Changes to a minibinder against Spizellomyces Cu-Zn superoxide dismutase

Target sequence: MLKALLFSLLLTLASSTPCRRTNTPTPQKATSYLQPDPSASTKINGTVDITQTKTGLHLKLYIQGLSPGEHGFHVHAFGSIFPNCTAAGDHFNPDNTTHGAPTDSVRHAGDLGNIVANEFGVVDTEIVDSVIALDGRYNIIGRSFVVHANRDDLGRGNAPTSKTNGNSGARVACGVIGIAKS

Starting binder, 91 residues: MTMEDLLKKLTKAVEEKDEKKLKKQFKDIIKYLEKQEKKGKKQYKEIREKLQEVLDAWNKEKLSEEELNEVIAAVKIMIYALREIIYLENQ

Co-folded model of the target and the binder:
């Protein structure tokens, strides 16, 4: 009885969803050019290339100039990165939740976890995320990526900032997210 | 209290796997939807009625841990769907 009613509820919610406004086409690709924060000790740069897929956003990262190891990687609220990455504001958080891992049900929409720089300071990897999008409530177009100096503790640490930014520390690079040619 | 506030509390109840809090949040969401219907948002009637049917059946059953986890999985989908509905209603 309960299981069948839960299924019926979910069907009702799906059929009750209003049509999206489609006056402009949904972008299929986006891109960001990462530039070093003025405070960074090295000239960090890179790209994030984004493709919309059926299962989420596919992010292709190539970043160089990082210290080897894990770095917090997040979408921040604003596409303002001048005069430095602090201008990007806090993590993109339309649901007003606390910081978490990408796999947590409670996370900022912008909480993409850690990226790993190899011994040469290079990140060359792919991320697929099911929360961020190129339209709607979780649209990241016009916002920023920010790379942090330190590892993101995924909200599991005991630092004062664990539940806000994962104790990820200073912002060492950032870039505005723009629509890319399809 | 907004739907977003109610969904935050429901999300916390999901994290805690707290069956009593989950049921309480269902009741609060049902009350919220009833108020919206009285304000003319008739599209919420079917949702409210289905939520009430679920809550009534839930109150008659003693759930195992596995059954509670199935309910929690459905509630996670419900949270996402309700947020989408509210967002699109405001466009």
């Amino acid at each position: 009885m309960l299981k069948a009613l839960l299924f019926s509820l979910l069907l009702t919610l799906a059929s009750s969803t209003p049509c999206r406004r489609t006056n402009t086409p949904t972008p299929q690709k986006a891109t960001s050019y990462l530039q070093p924060d003025p405070s960074a000790s090295t000239k960090i740069n890179g790209t994030v290339d984004i493709t919309q897929t059926k299962t989420g956003l596919h992010l292709k990262l190539y970043i160089q100039g990082l210290s080897p190891g894990e770095h917090g990687f997040h979408v921040h609220a604003f596409g303002s990165i001048f005069p430095n990455c602090t201008a990007a504001g806090d993590h993109f958080n339309p649901d007003n939740t606390t910081h978490g891992a990408p796999t947590d049900s409670v996370r900022h929409a912008g909480d993409l976890g850690n990226i790993v720089a190899n011994e040469f300071g290079v990140v060359d990897t792919e991320i697929v995320d099911s929360v961020i999008a190129l339209d709607g409530r979780y649209n990241i177009i016009g916002r920023s990526f920010v790379v942090h100096a330190n590892r993101d503790d995924l909200g599991r640490g005991n630092a004062p900032t664990s539940k806000t930014n994962g104790n990820s520390g200073a912002r060492v690079a950032c870039g505005v997210i723009g629509i890319a040619k399809s | 209290m907004t739907m977003e506030d109610l969904l935050k509390k429901l999300t916390k109840a999901v994290e805690e796997k707290d069956e009593k809090k989950l049921k309480k949040q269902f009741k609060d969401i049902i009350k919220y939807l009833e108020k919206q219907e009285k304000k003319g948002k008739k599209q919420y009637k079917e949702i409210r009625e289905k939520l009430q049917e679920v809550l009534d059946a839930w109150n008659k059953e003693k759930l195992s841990e596995e059954e509670l986890n199935e309910v929690i999985a459905a509630v996670k989908i419900m949270i996402y769907a309700l947020r989408e509905i509210i967002y699109l209603e405001n466009q």

The starting site is the target's leucine-rich N-terminal helix and the loop just after it. Binder helices 3 and 4 lie against target Leu2, Leu5, Leu6, Leu9, Leu10 and Leu13, with charged contacts at target Lys3 and Arg20. All structures and effects described here are computed predictions, and none has been measured. Each trial alters the current lead, initially the starting binder, and every changed residue belongs to the binder.

Trial 1 is Val71Tyr/Arg83His, both in helix 4, and predicted affinity decreases. Val71 sits against target Leu6, while Arg83 has no consistent partner. The variant cannot be placed reliably on the target. Tyrosine may be too bulky beside Leu6, but the two changes are not separated.

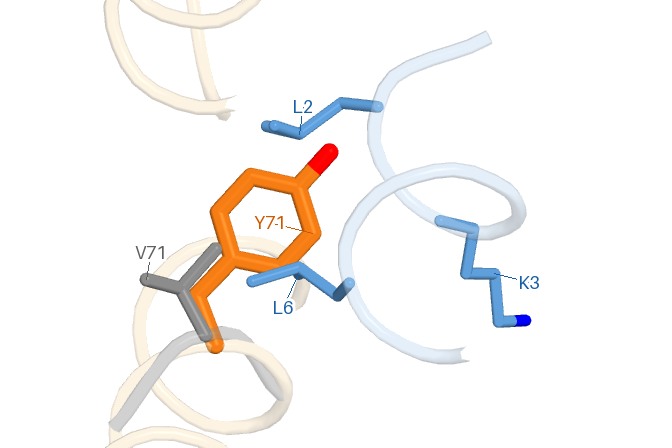
Val71Tyr overlaid on the earlier pose near target Leu2, Lys3 and Leu6, with the old side chain gray, the new one orange and target residues blue. Here and below, any dashes link polar atoms that lie close in one sampled model; only those that persist from model to model count as bonds in the text.

Trial 2, Ile47Glu/Tyr87Val, weakens the modelled interaction. Ile47 in helix 3 rests on target Leu13 and Ser16, and Tyr87 in helix 4 makes no stable contact. The new binding geometry is uncertain. A carboxylate beside a leucine is a plausible cost, though the valine could also contribute.

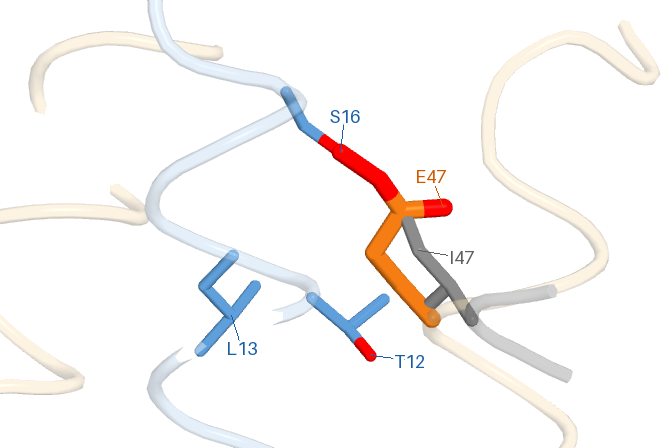
Ile47Glu with target Thr12, Leu13 and Ser16.

Trial 3 makes Gln91Arg at the C-terminus, and predicted affinity is essentially unchanged. Glutamine lies against target Arg21, whereas arginine only grazes target Asn23. This terminal contact seems to matter little.

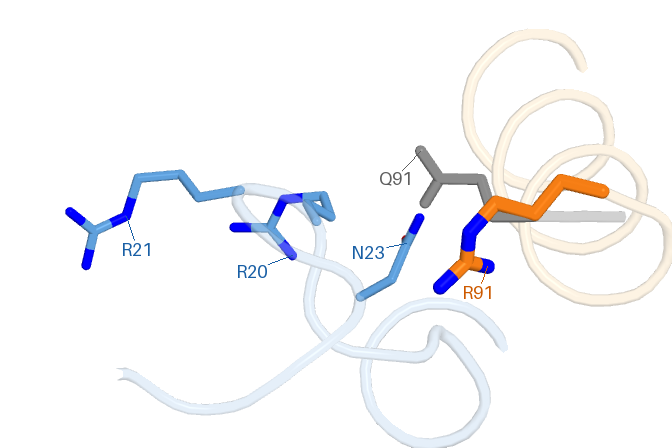
Gln91Arg with target Arg20, Arg21 and Asn23.

With Ile47Phe/Leu82Val in trial 4, the modelled interaction gets weaker. Both original residues touch target Leu13, from helices 3 and 4 respectively, and the variant has no dependable placement. Both replacements are hydrophobic, which suggests that shape also matters around this leucine.

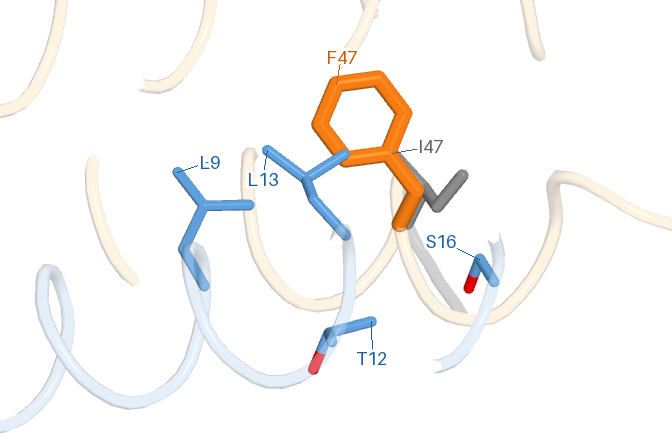
Ile47Phe overlaid on the earlier pose near target Leu9, Thr12, Leu13 and Ser16.

Trial 5, Leu88Tyr near the end of helix 4, leaves predicted affinity about level. Tyrosine keeps leucine's contacts with target Pro18 and Arg20 and adds a hydrogen bond to Arg20, while binder Glu89 comes off Pro18. The extra bond brings no net gain, and the starting binder remains the current lead.

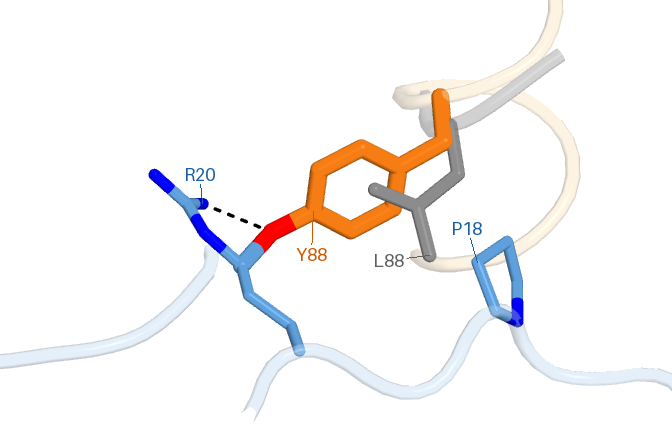
Leu88Tyr with target Pro18 and Arg20, the old binder overlaid on the new pose.

In trial 6, Glu46Tyr/Gln91His, predicted affinity decreases. Glu46 in helix 3 lies against target Thr12 and Gln91 against target Arg21, but the replacements' contacts cannot be assigned with confidence. The earlier tolerance at position 91 points tentatively to Tyr46 as the cause.

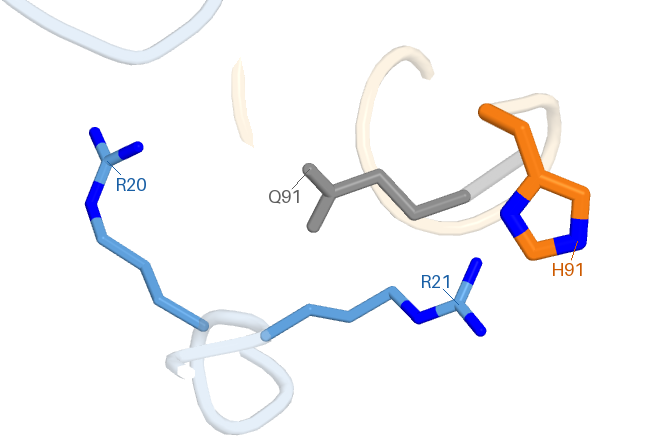
Gln91His overlaid on the earlier pose near target Arg20 and Arg21.

Trial 7 is Thr11Ala in helix 1, and predicted affinity increases sharply. Threonine has no lasting target contact, whereas alanine forms a backbone hydrogen bond to target Ser105. Around it, binder Lys8 bonds to the backbone of target Asn96, Val14 settles against Ser105, and Glu15 approaches target Asp104 despite their shared charge. The smaller side chain probably lets helix 1 reach these loop residues, a second patch away from the N-terminal helix. This variant becomes the current lead.

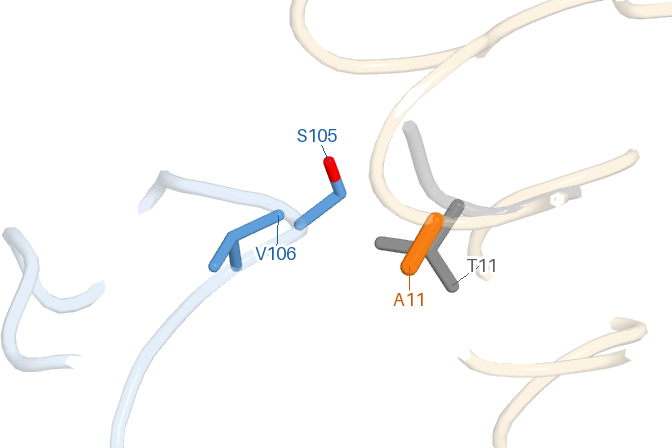
Thr11Ala with target Ser105 and Val106.

Trial 8, Glu4Arg/Leu63Met, makes the modelled interaction much weaker. Glu4 in helix 1 forms a salt bridge with target Arg137 and lies near target Asp95, but arginine finds no regular partner. Binder Val14 and Glu15 also lose contacts at target Asp104 and Ser105. In the loop between helices 3 and 4, Met63 keeps leucine's contact with target Leu2, so the charge reversal is the likelier cause.

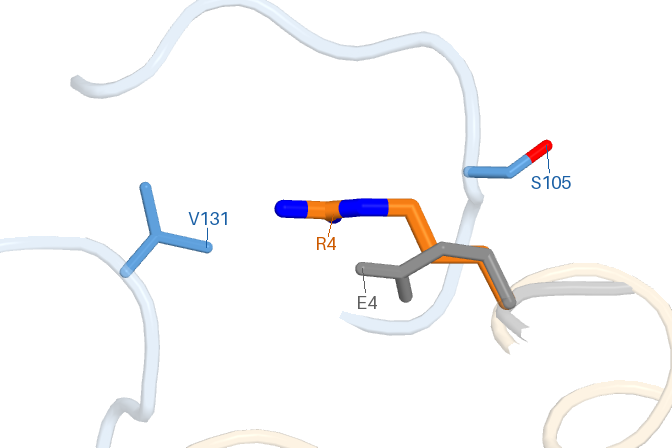
Glu4Arg with target Ser105 and Val131, the old binder overlaid on the new pose.

Trial 9 makes Glu70Leu in helix 4, and predicted affinity decreases steeply. Leucine still touches target Lys3 but cannot form glutamate's salt bridge with it. Binder Ala11 and Val14 also lose their contacts with target Ser105. The damage may involve both patches, though the contacts do not show how it spreads.

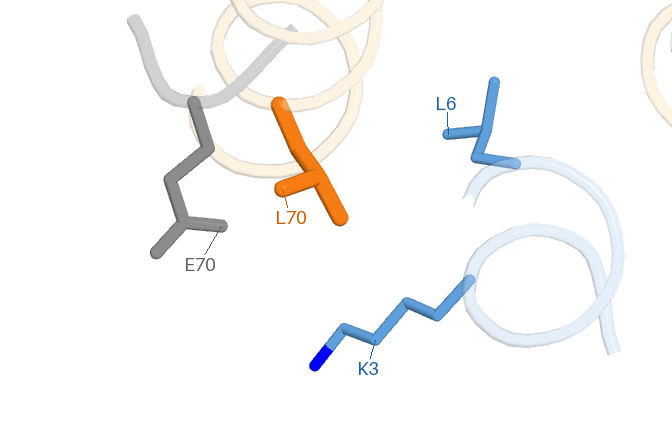
Glu70Leu with target Lys3 and Leu6.

With Lys12Ile/Tyr87Trp in trial 10, the modelled interaction gets stronger. Position 12 in helix 1 only brushes target Val106, before and after. Tyr87 now lies against target Gly136 and Arg137, and tryptophan does the same, while binder Arg83 loses its contacts with Arg137. The larger ring may cover this surface better, but the contacts do not explain the gain or assign it to either change. Both enter the current lead.

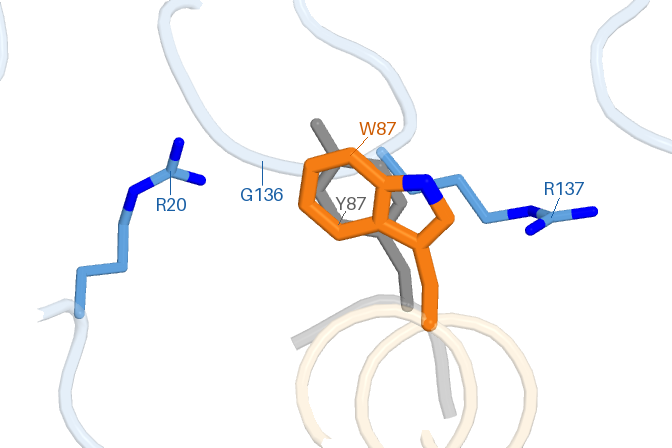
Tyr87Trp with target Arg20, Gly136 and Arg137.

Trial 11 is Lys50Glu/Glu89Pro, and predicted affinity decreases greatly. Lys50 in helix 3 hydrogen-bonds to target Ser8 and lies along Leu9 and Thr12, while Glu89 touches target Pro18. The variant's position on the target is unresolved. Glutamate has less aliphatic reach than lysine, and proline could distort the end of helix 4, so either may be responsible.

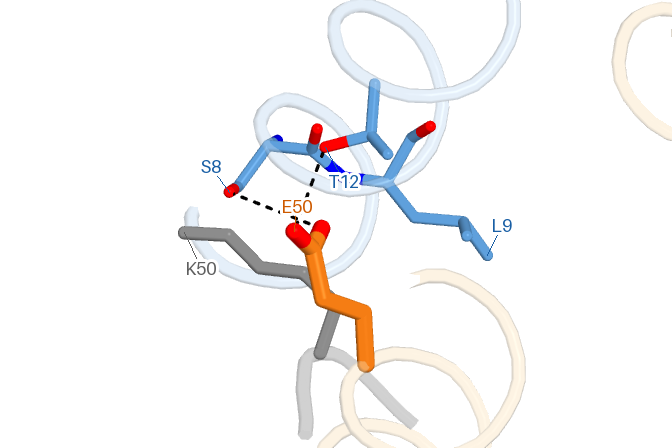
Lys50Glu with target Ser8, Leu9 and Thr12.

Trial 12, Glu15Asp/Leu88Asp, increases predicted affinity. Asp15 keeps glutamate's hydrogen bonds to the backbone of target Ser105 and Val106 and stays near Asp104, but gives up packing on Val106 and another bond to Ser105. Asp88 still touches target Pro18. Elsewhere, binder Glu53 meets target Leu5 and Arg83 regains its backbone bond to target Arg137, while binder Ala11 loses its bond to Ser105 and Ile47 leaves target Ser16. The shorter acid may fit the loop better, although neither change is tested alone. Both are carried into the current lead.

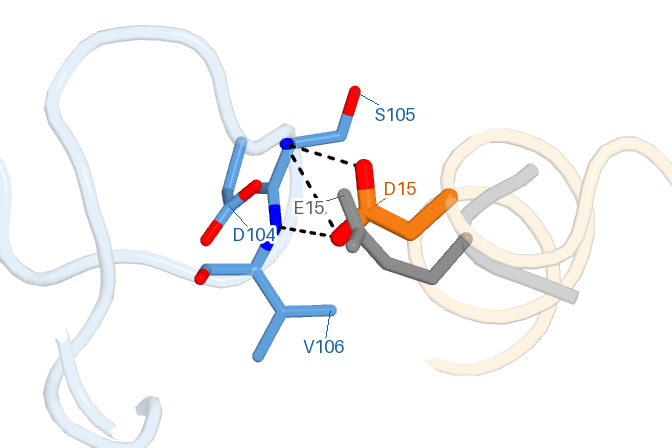
Glu15Asp with target Asp104, Ser105 and Val106.

In trial 13, Glu70Tyr, the modelled interaction holds steady. Tyrosine trades the salt bridge with target Lys3 for packing against Lys3 and Leu6. The bridge therefore looks replaceable here, perhaps because the ring reaches Leu6, which the leucine tried on an earlier lead does not. The current lead keeps Glu70.

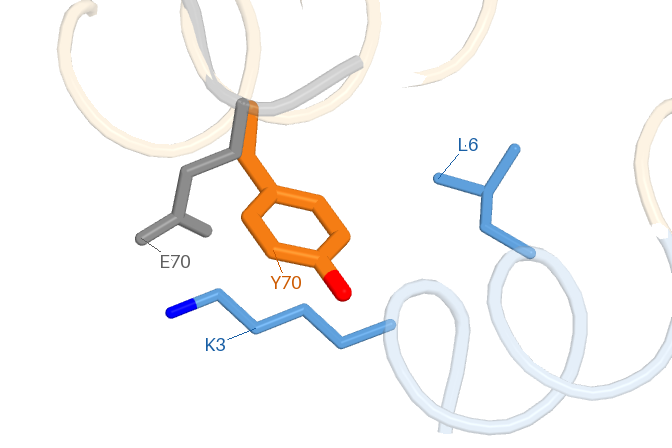
Glu70Tyr with target Lys3 and Leu6.

Trial 14 combines Glu70Arg/Arg83Phe, and the modelled interaction gets far weaker. In the current lead, Glu70 pairs with target Lys3, while Arg83 forms a salt bridge with target Asp95 and a backbone hydrogen bond to Arg137. No trustworthy pose emerges for the variant. Arg70 could repel Lys3, and phenylalanine cannot pair with Asp95, so both patches may suffer.

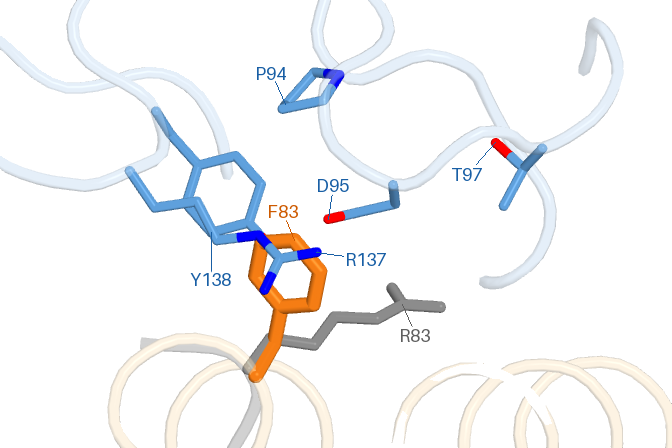
Arg83Phe overlaid on the earlier pose near target Asp95, Thr97, Arg137 and Tyr138.

Trial 15 is Ile47Glu/Glu84Met, and predicted affinity decreases. Glu47 abandons target Leu13, instead touching Thr12 and hydrogen-bonding to Ser16. In helix 4, Glu84 lies on target Gly136 and Arg137 and bonds to the latter's backbone, whereas methionine touches only Tyr138. Binder Tyr80 gains a bond to the backbone of target Ser105, but the new contacts apparently fail to repay the losses.

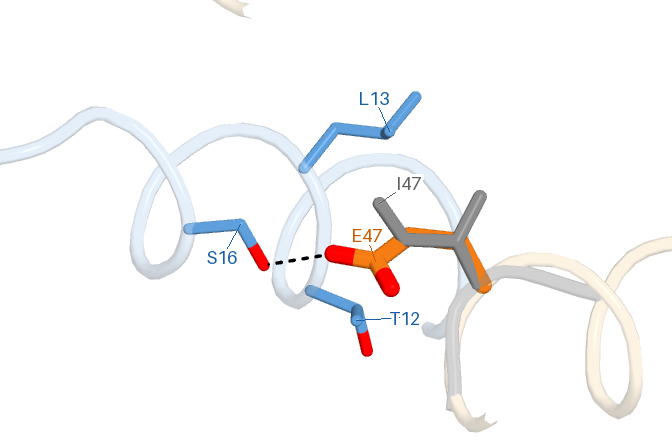
Ile47Glu with target Thr12, Leu13 and Ser16.

With Val54Met/Arg83Tyr in trial 16, predicted affinity decreases by a wide margin. Val54 in helix 3 nestles among target Leu5, Leu6 and Leu9, but methionine reaches only Leu6. Binder Glu53 and Trp58 also part from target Leu5 and Leu2. Tyr83 stays against target Asp95 and Arg137 without arginine's salt bridge or backbone bond. Poorer packing and lost polar contacts are both plausible causes.

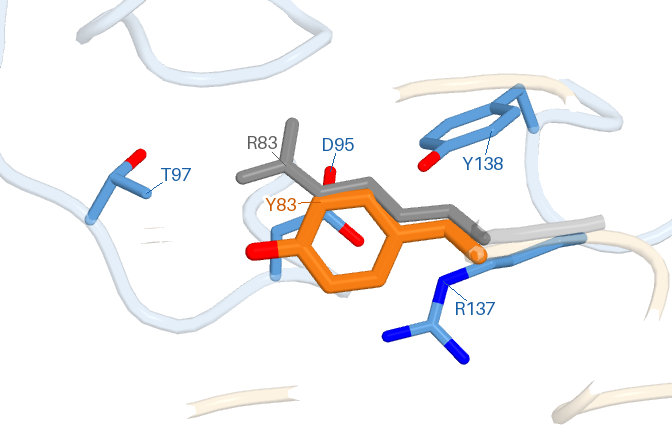
Arg83Tyr with target Asp95, Thr97, Arg137 and Tyr138.

Trial 17, Lys8Asn/Glu61Met, has no clear effect on predicted affinity. The backbone hydrogen bond made from position 8 moves from target Asn96 to Asp95. Met61, in the loop after helix 3, rests on target Leu2, which glutamate only skims. Binder Glu4 loses its salt bridge with target Arg137, and Lys76 its bond to target Thr103. Gains and losses may cancel, and neither change is kept.

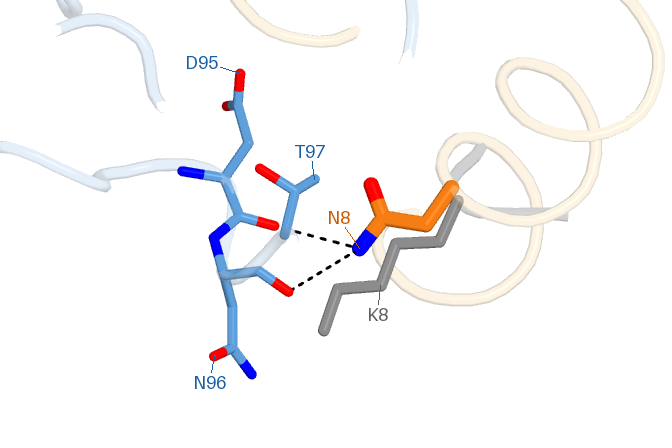
Lys8Asn with target Asp95, Asn96 and Thr97.

The best design overall comes from trial 12 and carries Thr11Ala/Lys12Ile/Glu15Asp/Tyr87Trp/Leu88Asp. Its interface is modelled with confidence, and its predicted affinity is far above that of the starting binder.

Final binder: MTMEDLLKKLAIAVDEKDEKKLKKQFKDIIKYLEKQEKKGKKQYKEIREKLQEVLDAWNKEKLSEEELNEVIAAVKIMIYALREIIWDENQ

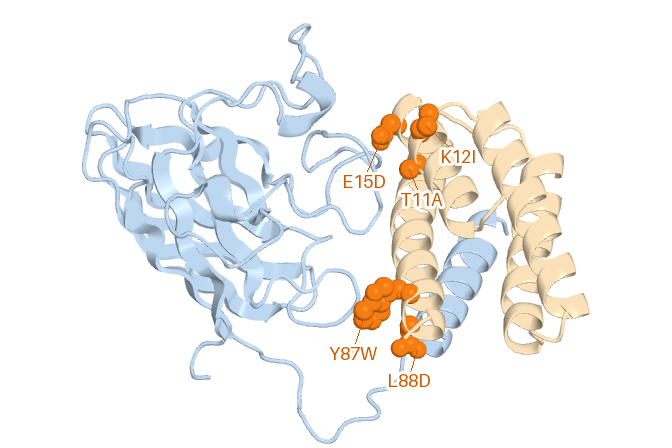
The final complex, with the target pale blue, the binder pale orange and side chains that differ from the start as orange spheres.

The predictions favor a binder that holds two patches at once. Along the target's N-terminal helix, they favor closely fitted hydrophobic side chains: binder Val54 among target Leu5, Leu6 and Leu9, Val71 on Leu6, and Ile47 and Leu82 on Leu13. Binder Lys50 supplies a long chain with a polar tip beside target Ser8, and position 70 accepts glutamate or tyrosine beside target Lys3.

On the loop patch, the clearest preference is a small residue at binder position 11, since alanine facing target Ser105 gives a large predicted gain on its own. The favored design also has Asp15 bonding to the backbone of target Ser105 and Val106, Arg83 pairing with target Asp95, and Glu4, Glu84 and Trp87 around target Arg137.

The predictions argue against leucine at binder position 70. More tentatively, because these changes come in pairs, they disfavor charge reversals at 4, 50 and 70, aromatic replacements for Arg83, glutamate at 47, proline at 89, and reshaped side chains against the target's leucines at 47, 54, 71 and 82.